# Designing a minibinder against an Aerococcus reductase

The surface this binder covers, on a reductase from Aerococcus, spans several helices, a set of β-strands and their connecting loops. The binder has 65 residues, arranged as a short strand followed by two helices.

Target sequence: MGLLSYLDAYKSMDDLMAEMKRIKTGKRQLYLWRDEETDNIVGIIGFDQDEEKELVLVRYSSVNPSFDQNEITYAMLTALTQEFPMYTISGSLAMSDILKGWALHEQRTMPHIIHHDEEGL

Starting binder: MKKLIKFSDKEKKKEALKRFEKEVEELKKKIENGEISPDPEYFEDEKLRLLHLFAEYFENALRKR

Structure prediction before any mutation:
Amino acid sequence: MGLLSYLDAYKSMDDLMAEMKRIKTGKRQLYLWRDEETDNIVGIIGFDQDEEKELVLVRYSSVNPSFDQNEITYAMLTALTQEFPMYTISGSLAMSDILKGWALHEQRTMPHIIHHDEEGL
Amino acid sequence: MKKLIKFSDKEKKKEALKRFEKEVEELKKKIENGEISPDPEYFEDEKLRLLHLFAEYFENALRKR
Repeated sequence: MGLLSYLDAYKSMDDLMAEMKRIKTGKRQLYLWRDEETDNIVGIIGFDQDEEKELVLVRYSSVNPSFDQNEITYAMLTALTQEFPMYTISGSLAMSDILKGWALHEQRTMPHIIHHDEEGL
Repeated sequence: MKKLIKFSDKEKKKEALKRFEKEVEELKKKIENGEISPDPEYFEDEKLRLLHLFAEYFENALRKR
């Protein structure tokens, strides 16, 4: 019982150390979200960037529990599209539900976006 | 203006990563000592907490002159 849980923790630690290496070498891009009122970092978004395919693949996001999770996560994703306007923003399987919710949220909250003329949904 | 901050300053990135590595090693010791549960669901929350702490270390380094 405890031995199997112990091995799972070491596997998770190995994953975290590998993630650190990806951030250190630049393979993982990490952006931070600053709350203007408190001037503190309240969110992170980690992604891979493929310049040849013009693809941003979001691997994870996390928001300080004291803040609205969806509001900040969606704001980070929207800001990411503005930083990479020529890229396709996609996500891992873990991000699938979040990206779906974001797409719906963008539909509702961006009334000045011209969908029909340029993007053709 | 920009709420989204690029993690790109090499010196501050290195400083934040060094502190983050220390925190990861301390967490590892606590798991070995039985102070923290190795349950994968609980540990996944701890991984995200550590990434937030890493972000705080980087922001603090940005503010330092």

All structures here are computed, and every effect on binding is a prediction drawn from them, not a measurement. Each step alters the best design so far, initially the starting binder, whose position on the target is uncertain. Substitutions always refer to the binder.

## Step 1

Problem: Leu4, in the binder's strand, has no reliable contacts. Would Leu4Met be a predicted upgrade for binding?

Solution: No, more of a wash. Met4 lies against the target's Tyr31, Trp33, Met76, Ala79 and Leu80. This greasy patch suits methionine, but leucine probably offers much the same, and it stays.

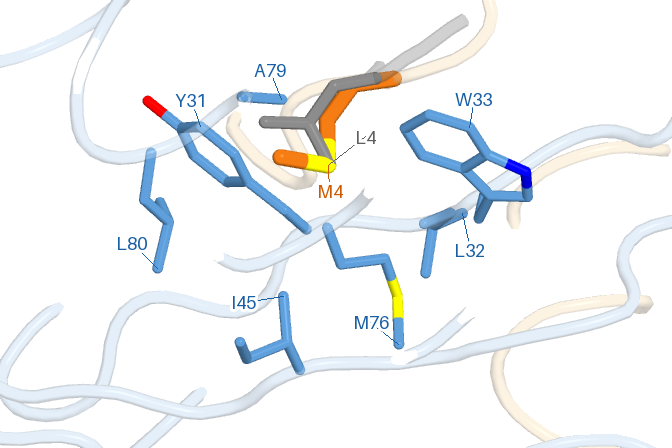
Leu4Met near target Tyr31, Trp33 and Leu80, with the old side chain gray, the new one orange and target residues blue. Here and below, any dashes link polar atoms that lie close in one sampled model; some don't hold up in repeat predictions, and the text doesn't count them.

## Step 2

Problem: Lys2 in the strand and Lys14 and Glu23 in the first helix have no established partners. Is predicted binding impaired by Lys2Tyr/Lys14Glu/Glu23Asp?

Solution: No, it is preserved. Tyr2 rests against the target's Trp33, Asp35 and Val42, Glu14 grazes its Lys24, and Asp23 makes no lasting contact. These contacts bring no evident gain, and the set is dropped.

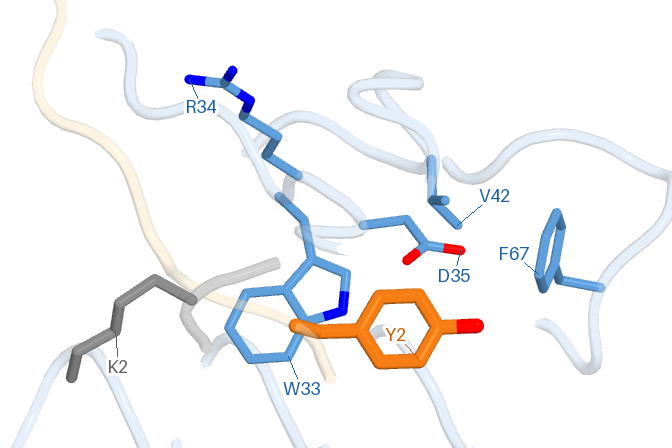
Lys2Tyr near target Trp33, Asp35 and Val42, with the old binder laid onto the new pose.

## Step 3

Problem: Glu25, in the first helix, has no known contact. Is predicted binding preserved, improved or reduced following Glu25Leu?

Solution: Preserved. Leu25 finds no consistent partner, so its hydrophobic surface probably goes unused. Glu25 stays.

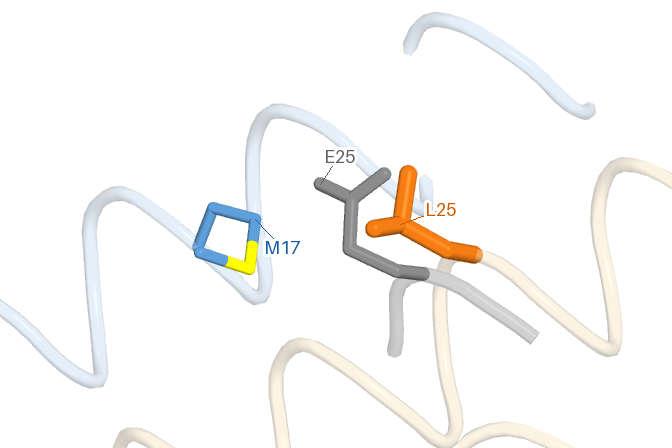
Glu25Leu near target Met17.

## Step 4

Problem: Ile5 in the strand and Lys13 and Leu27 in the first helix lack reliable contacts. Could Ile5Leu/Lys13His/Leu27Tyr boost predicted affinity?

Solution: No, it likely stays level. The binder's placement remains uncertain, leaving no contacts to interpret, and the set is discarded.

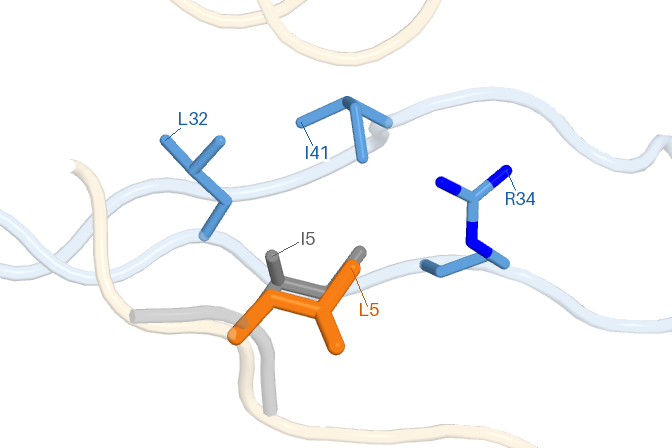
Ile5Leu near target Leu32, Arg34 and Ile41.

## Step 5

Problem: Phe43, in the second helix, has no established partner. Is modelled binding enhanced by the Phe43Val variant?

Solution: No, it is essentially unaltered. Val43 touches the target's Ala9, perhaps too small a contact to matter. Phe43 stays.

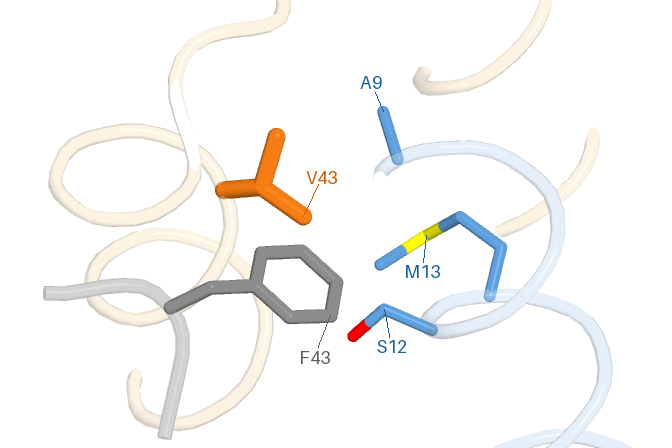
Phe43Val near target Ala9, Ser12 and Met13.

## Step 6

Problem: Lys6 in the strand and Glu25 and Ile31 in the first helix have no dependable contacts. Suppose someone swaps in Lys6Leu/Glu25Tyr/Ile31Trp. Is that a predicted upgrade?

Solution: No, it makes little difference. On the target, Leu6 meets Tyr31, Tyr25 meets Met17, and Trp31 meets Ala9 and Tyr10. Adding hydrophobic bulk here seems insufficient, and none of it is kept.

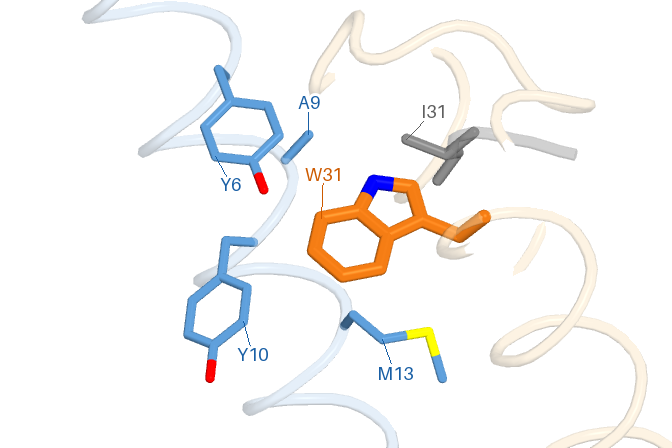
Ile31Trp near target Tyr6, Ala9, Tyr10 and Met13.

## Step 7

Problem: Leu17 in the first helix and His52 and Ala55 in the second have no known partners. Is modelled binding impaired by Leu17Asn/His52Val/Ala55Val?

Solution: Yes, impaired, and the set is rejected. The placement is still unresolved, so contacts cannot explain the loss. Asparagine and valine both favor helices poorly, which may contribute.

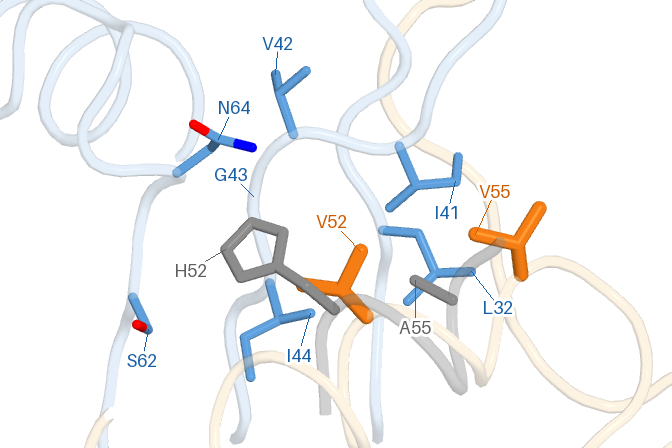
His52Val and Ala55Val near target Leu32, Ile44 and Ser62.

## Step 8

Problem: Leu4 in the strand, Glu21 in the first helix and Arg63 in the second lack firm contacts. Is predicted binding preserved, improved or reduced following Leu4Arg/Glu21Ile/Arg63His?

Solution: Reduced, so the starting binder stands. No trustworthy placement emerges. Arginine may suit the greasy patch from step 1 poorly, but no single substitution can be blamed.

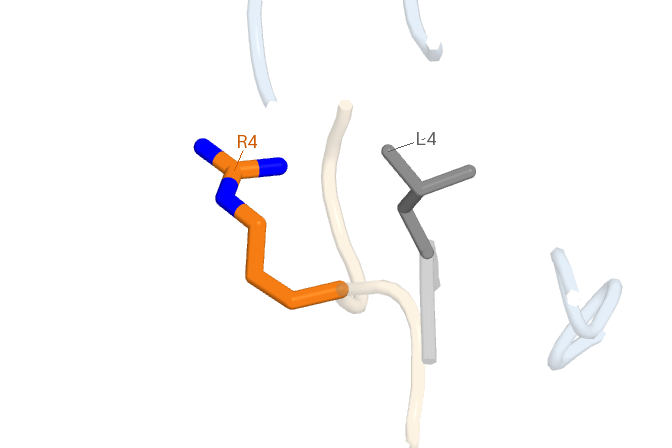
Leu4Arg, with the old binder laid onto the new pose and no target residue close enough to draw.

## Step 9

Problem: Arg63, late in the second helix, has no established partner. Could Arg63Leu boost computed affinity?

Solution: No, it likely stays level. Leu63 only brushes the target's Arg34, probably burying little surface. Arg63 stays.

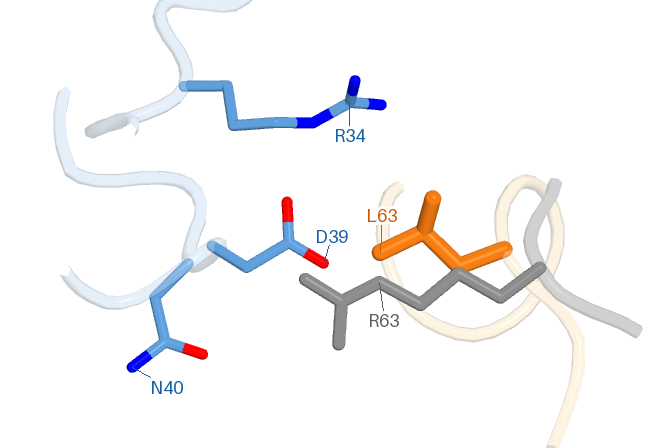
Arg63Leu near target Arg34, Asp39 and Asn40.

## Step 10

Problem: Glu32, in the first helix, has no reliable contact. Is predicted binding enhanced by the Glu32Met variant?

Solution: No, it is essentially unaltered. The binder still has no settled position from which to read a reason, and Glu32 remains.

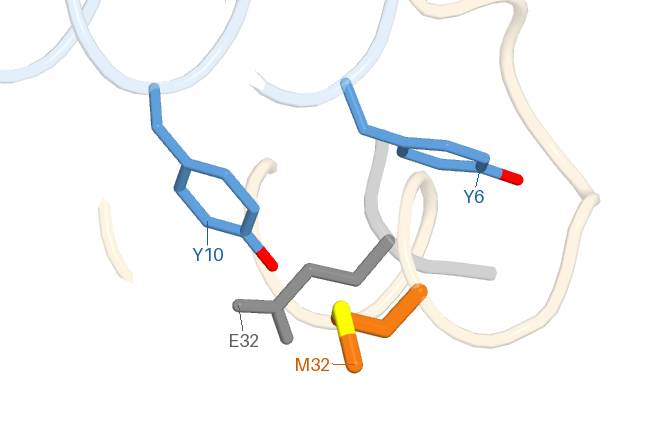
Glu32Met near target Tyr6 and Tyr10.

## Step 11

Problem: Ala55, in the second helix, has no known partner. Would Ala55Val alone be a predicted upgrade?

Solution: No, a wash, with the placement still uncertain, and Ala55 stays. This suggests that the loss in step 7 involves the other substitutions, alone or in combination with this one.

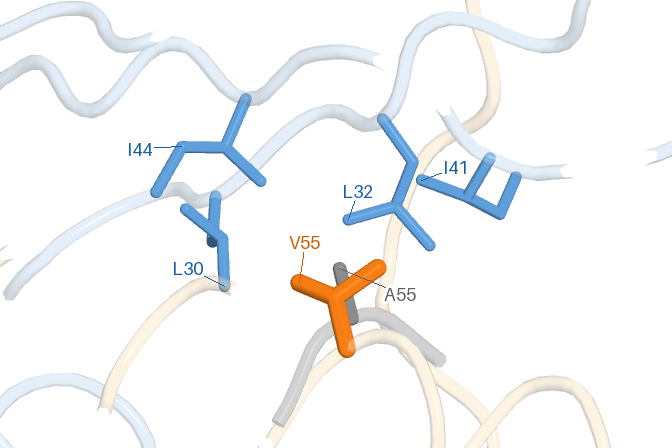
Ala55Val near target Leu30, Leu32, Ile41 and Ile44.

## Step 12

Problem: Phe7, in the loop just after the binder's strand, has no dependable contacts. Is predicted binding impaired by Phe7Val?

Solution: Not at all; it is greatly enhanced, and the binder now has a well-defined position. Val7 forms a backbone hydrogen bond with the target's Leu30 and nestles against Leu30 and Leu32. Phenylalanine has the same backbone groups, so the likely difference is fit: compact, β-branched valine favors an extended chain and may let the two backbones approach. This becomes the best design so far.

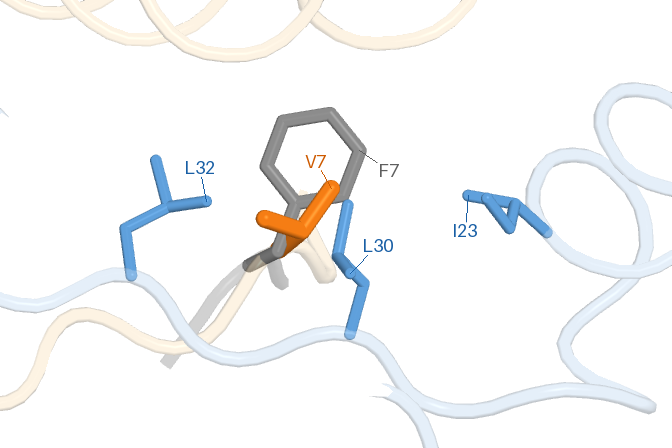
Phe7Val near target Ile23, Leu30 and Leu32.

## Step 13

Problem: His52, in the second helix, touches the target's Gly43, Ser62 and Val63 and hydrogen-bonds to Ser62. Is predicted binding preserved, improved or reduced following His52Arg?

Solution: Improved, and Arg52 is carried forward. It keeps the hydrogen bond and lies along the target's Ile44, Ser62, Val63 and Asn64, so its longer reach probably helps.

Elsewhere, binder Leu4, Lys47 and Leu48 gain contact with target Leu80, Leu16 and Tyr60, respectively. Binder Phe43 loses target Met13, and binder Leu51 loses target Ile44.

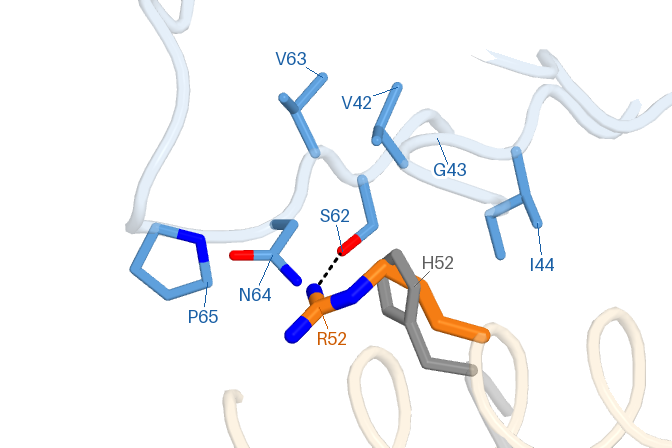
His52Arg near target Ile44, Ser62, Val63 and Asn64.

## Step 14

Problem: Arg52 runs along the target's Ile44 and Ser62 to Asn64, hydrogen-bonding to Ser62. Could Arg52Gln boost predicted affinity?

Solution: No, it likely reduces it sharply, so Arg52 stays. Gln52 retains the hydrogen bond but loses the packing. Binder Leu4 and Ile5 also part from target Leu80 and Leu32, and binder Lys13 loses its hydrogen bond to the backbone of target Lys24.

Histidine, arginine and glutamine all bond to Ser62, so what separates them is probably the surface they cover, and perhaps charge.

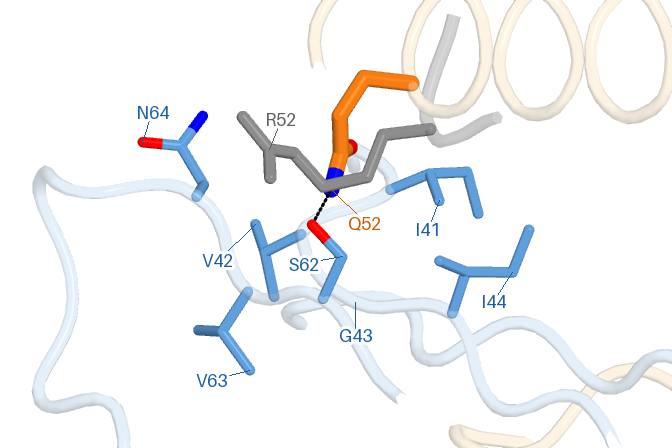
Arg52Gln near target Ile44, Ser62, Val63 and Asn64.

## Step 15

Problem: In the binder's strand, Lys2 grazes target Arg34. In its first helix, Lys14 has no lasting contact, and Leu17 touches target Met20 and Lys24. Is modelled binding enhanced by the Lys2Tyr/Lys14Glu/Leu17Arg variant?

Solution: Yes, enhanced, and all three are kept. Tyr2 covers the target's Trp33, Asp35 and Val42, and Glu14 brushes its Lys24. Arg17 retains target Met20 but brings a like charge near Lys24.

Binder Met1 gains a backbone hydrogen bond with target Glu36, while Leu51 and Glu59 gain contact with target Glu19 and Arg34. Binder Arg63 no longer crowds the positive Arg34.

Lys2Tyr and Lys14Glu bring no gain in step 2, so they may need an already seated binder. Arg17, or the absence of Asp23, could also explain the difference.

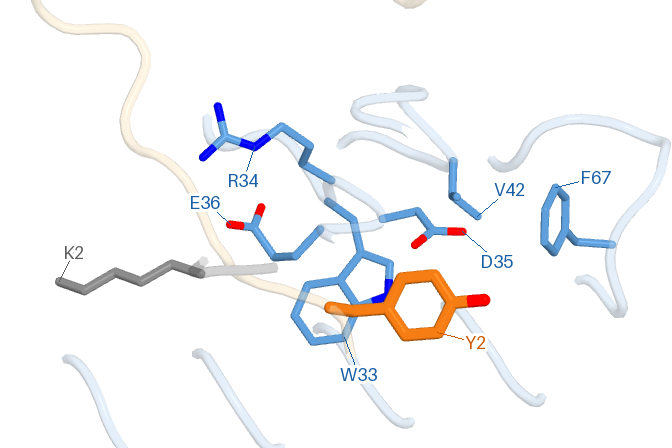
Lys2Tyr near target Trp33, Asp35 and Val42, with the old binder laid onto the new pose.

## Step 16

Problem: Glu32, in the first helix, only skims the target's Tyr10. Suppose someone swaps in Glu32Lys. Is that a predicted upgrade?

Solution: No, a downgrade, and Glu32 stays. Lys32 skims Tyr10 too, so the contacts do not explain the loss. The charge reversal may disturb the binder's own lysine-rich helix.

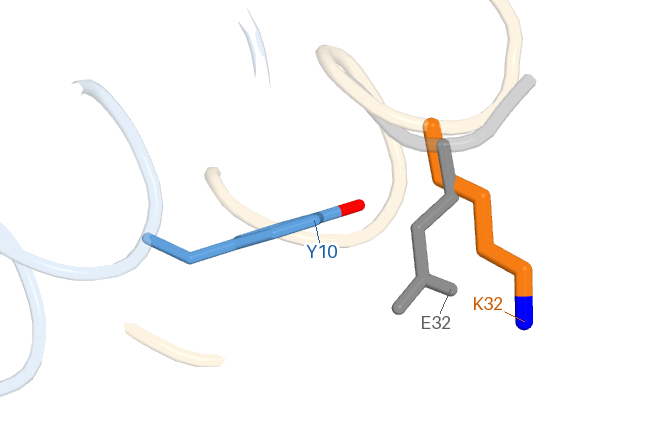
Glu32Lys near target Tyr10.

## Step 17

Problem: Met1, at the binder's tip, has a backbone hydrogen bond with target Glu36. In the second helix, Glu56 and Glu59 touch target Ile41. Glu59 also forms a salt bridge with target Arg34, though it sits near the like-charged Asp39. Is predicted binding impaired by Met1Arg/Glu56Lys/Glu59Leu?

Solution: Yes, severely, and the set is rejected. The binder no longer has a credible placement. Removing the salt bridge while adding positive charge around Arg34 is a plausible cause, but the effects cannot be separated.

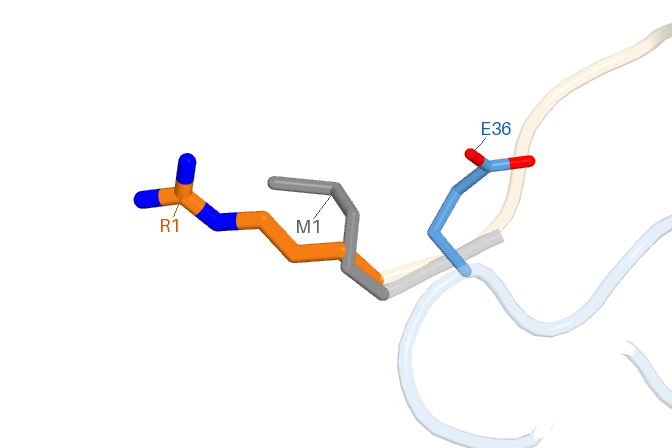
Met1Arg near target Glu36.

## Step 18

Problem: In the first helix, Lys13 hydrogen-bonds to the backbone of target Ile23 and Lys24, and Ile31 touches target Tyr6 and Met13. In the second, Phe43 touches target Ala9. Is predicted binding preserved, improved or reduced following Lys13Ile/Ile31Leu/Phe43Val?

Solution: Improved, and all three are kept. Ile13 trades the hydrogen bonds for packing against target Lys24. Leu31 spreads across the target's Tyr6, Ala9, Tyr10 and Met13, and Val43 meets that same Met13.

Binder Glu14 and Lys28 gain salt bridges with target Lys24 and Asp14, and Glu32 settles against target Tyr10. Binder Arg17 no longer crowds Lys24, while Leu51 and Phe54 lose target Glu19 and Ile23. The helices may fit more snugly, though no single substitution can take the credit.

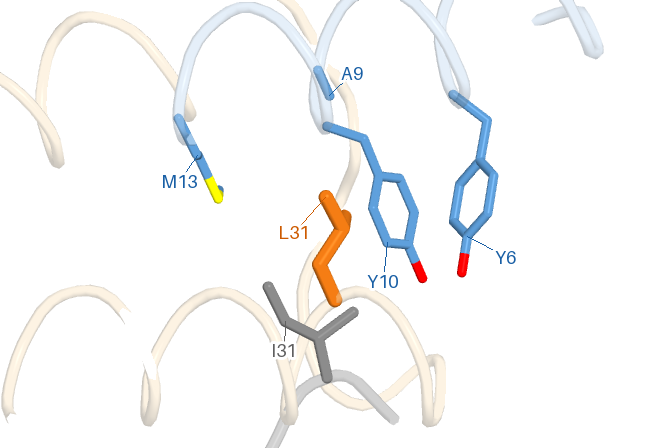
Ile31Leu near target Tyr6, Ala9, Tyr10 and Met13.

## What the target wants

The best design overall carries Lys2Tyr/Phe7Val/Lys13Ile/Lys14Glu/Leu17Arg/Ile31Leu/Phe43Val/His52Arg. It has a confidently modelled interface and is predicted to bind far better than the starting binder.

Final binder: MYKLIKVSDKEKIEEARKRFEKEVEELKKKLENGEISPDPEYVEDEKLRLLRLFAEYFENALRKR

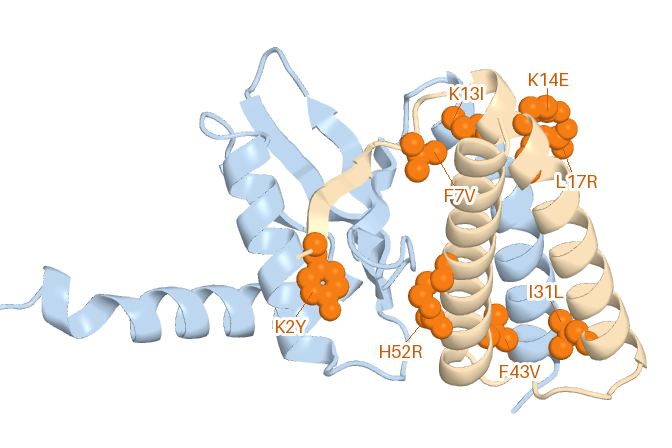
The whole final complex, with the target pale blue, the binder pale orange and side chains that differ from the start as orange spheres.

The predictions favor an extended binder segment whose backbone at positions 1, 3, 5 and 7 pairs with target Glu36, Arg34, Leu32 and Leu30. Compact valine at 7 gives the clearest single gain. Tyrosine at 2 and leucine at 4 cover the area around target Trp33.

They also favor hydrophobic helix faces. Binder Phe20, Val24, Leu27, Leu31 and Val43 cover the target's surface from Tyr6 to Met20, while Leu48, Leu51, Phe54 and Ala55 reach its strands. Position 52 does best with arginine, which combines packing with a hydrogen bond to target Ser62. Around this core, binder Glu14, Lys28, Glu59 and Arg63 complement target Lys24, Asp14, Arg34 and Asp39.

The predictions argue against phenylalanine at 7, glutamine at 52 and lysine at 32. Less certainly, since these come only in combinations, they warn against burying a charge at 4 or removing the acids at 56 and 59.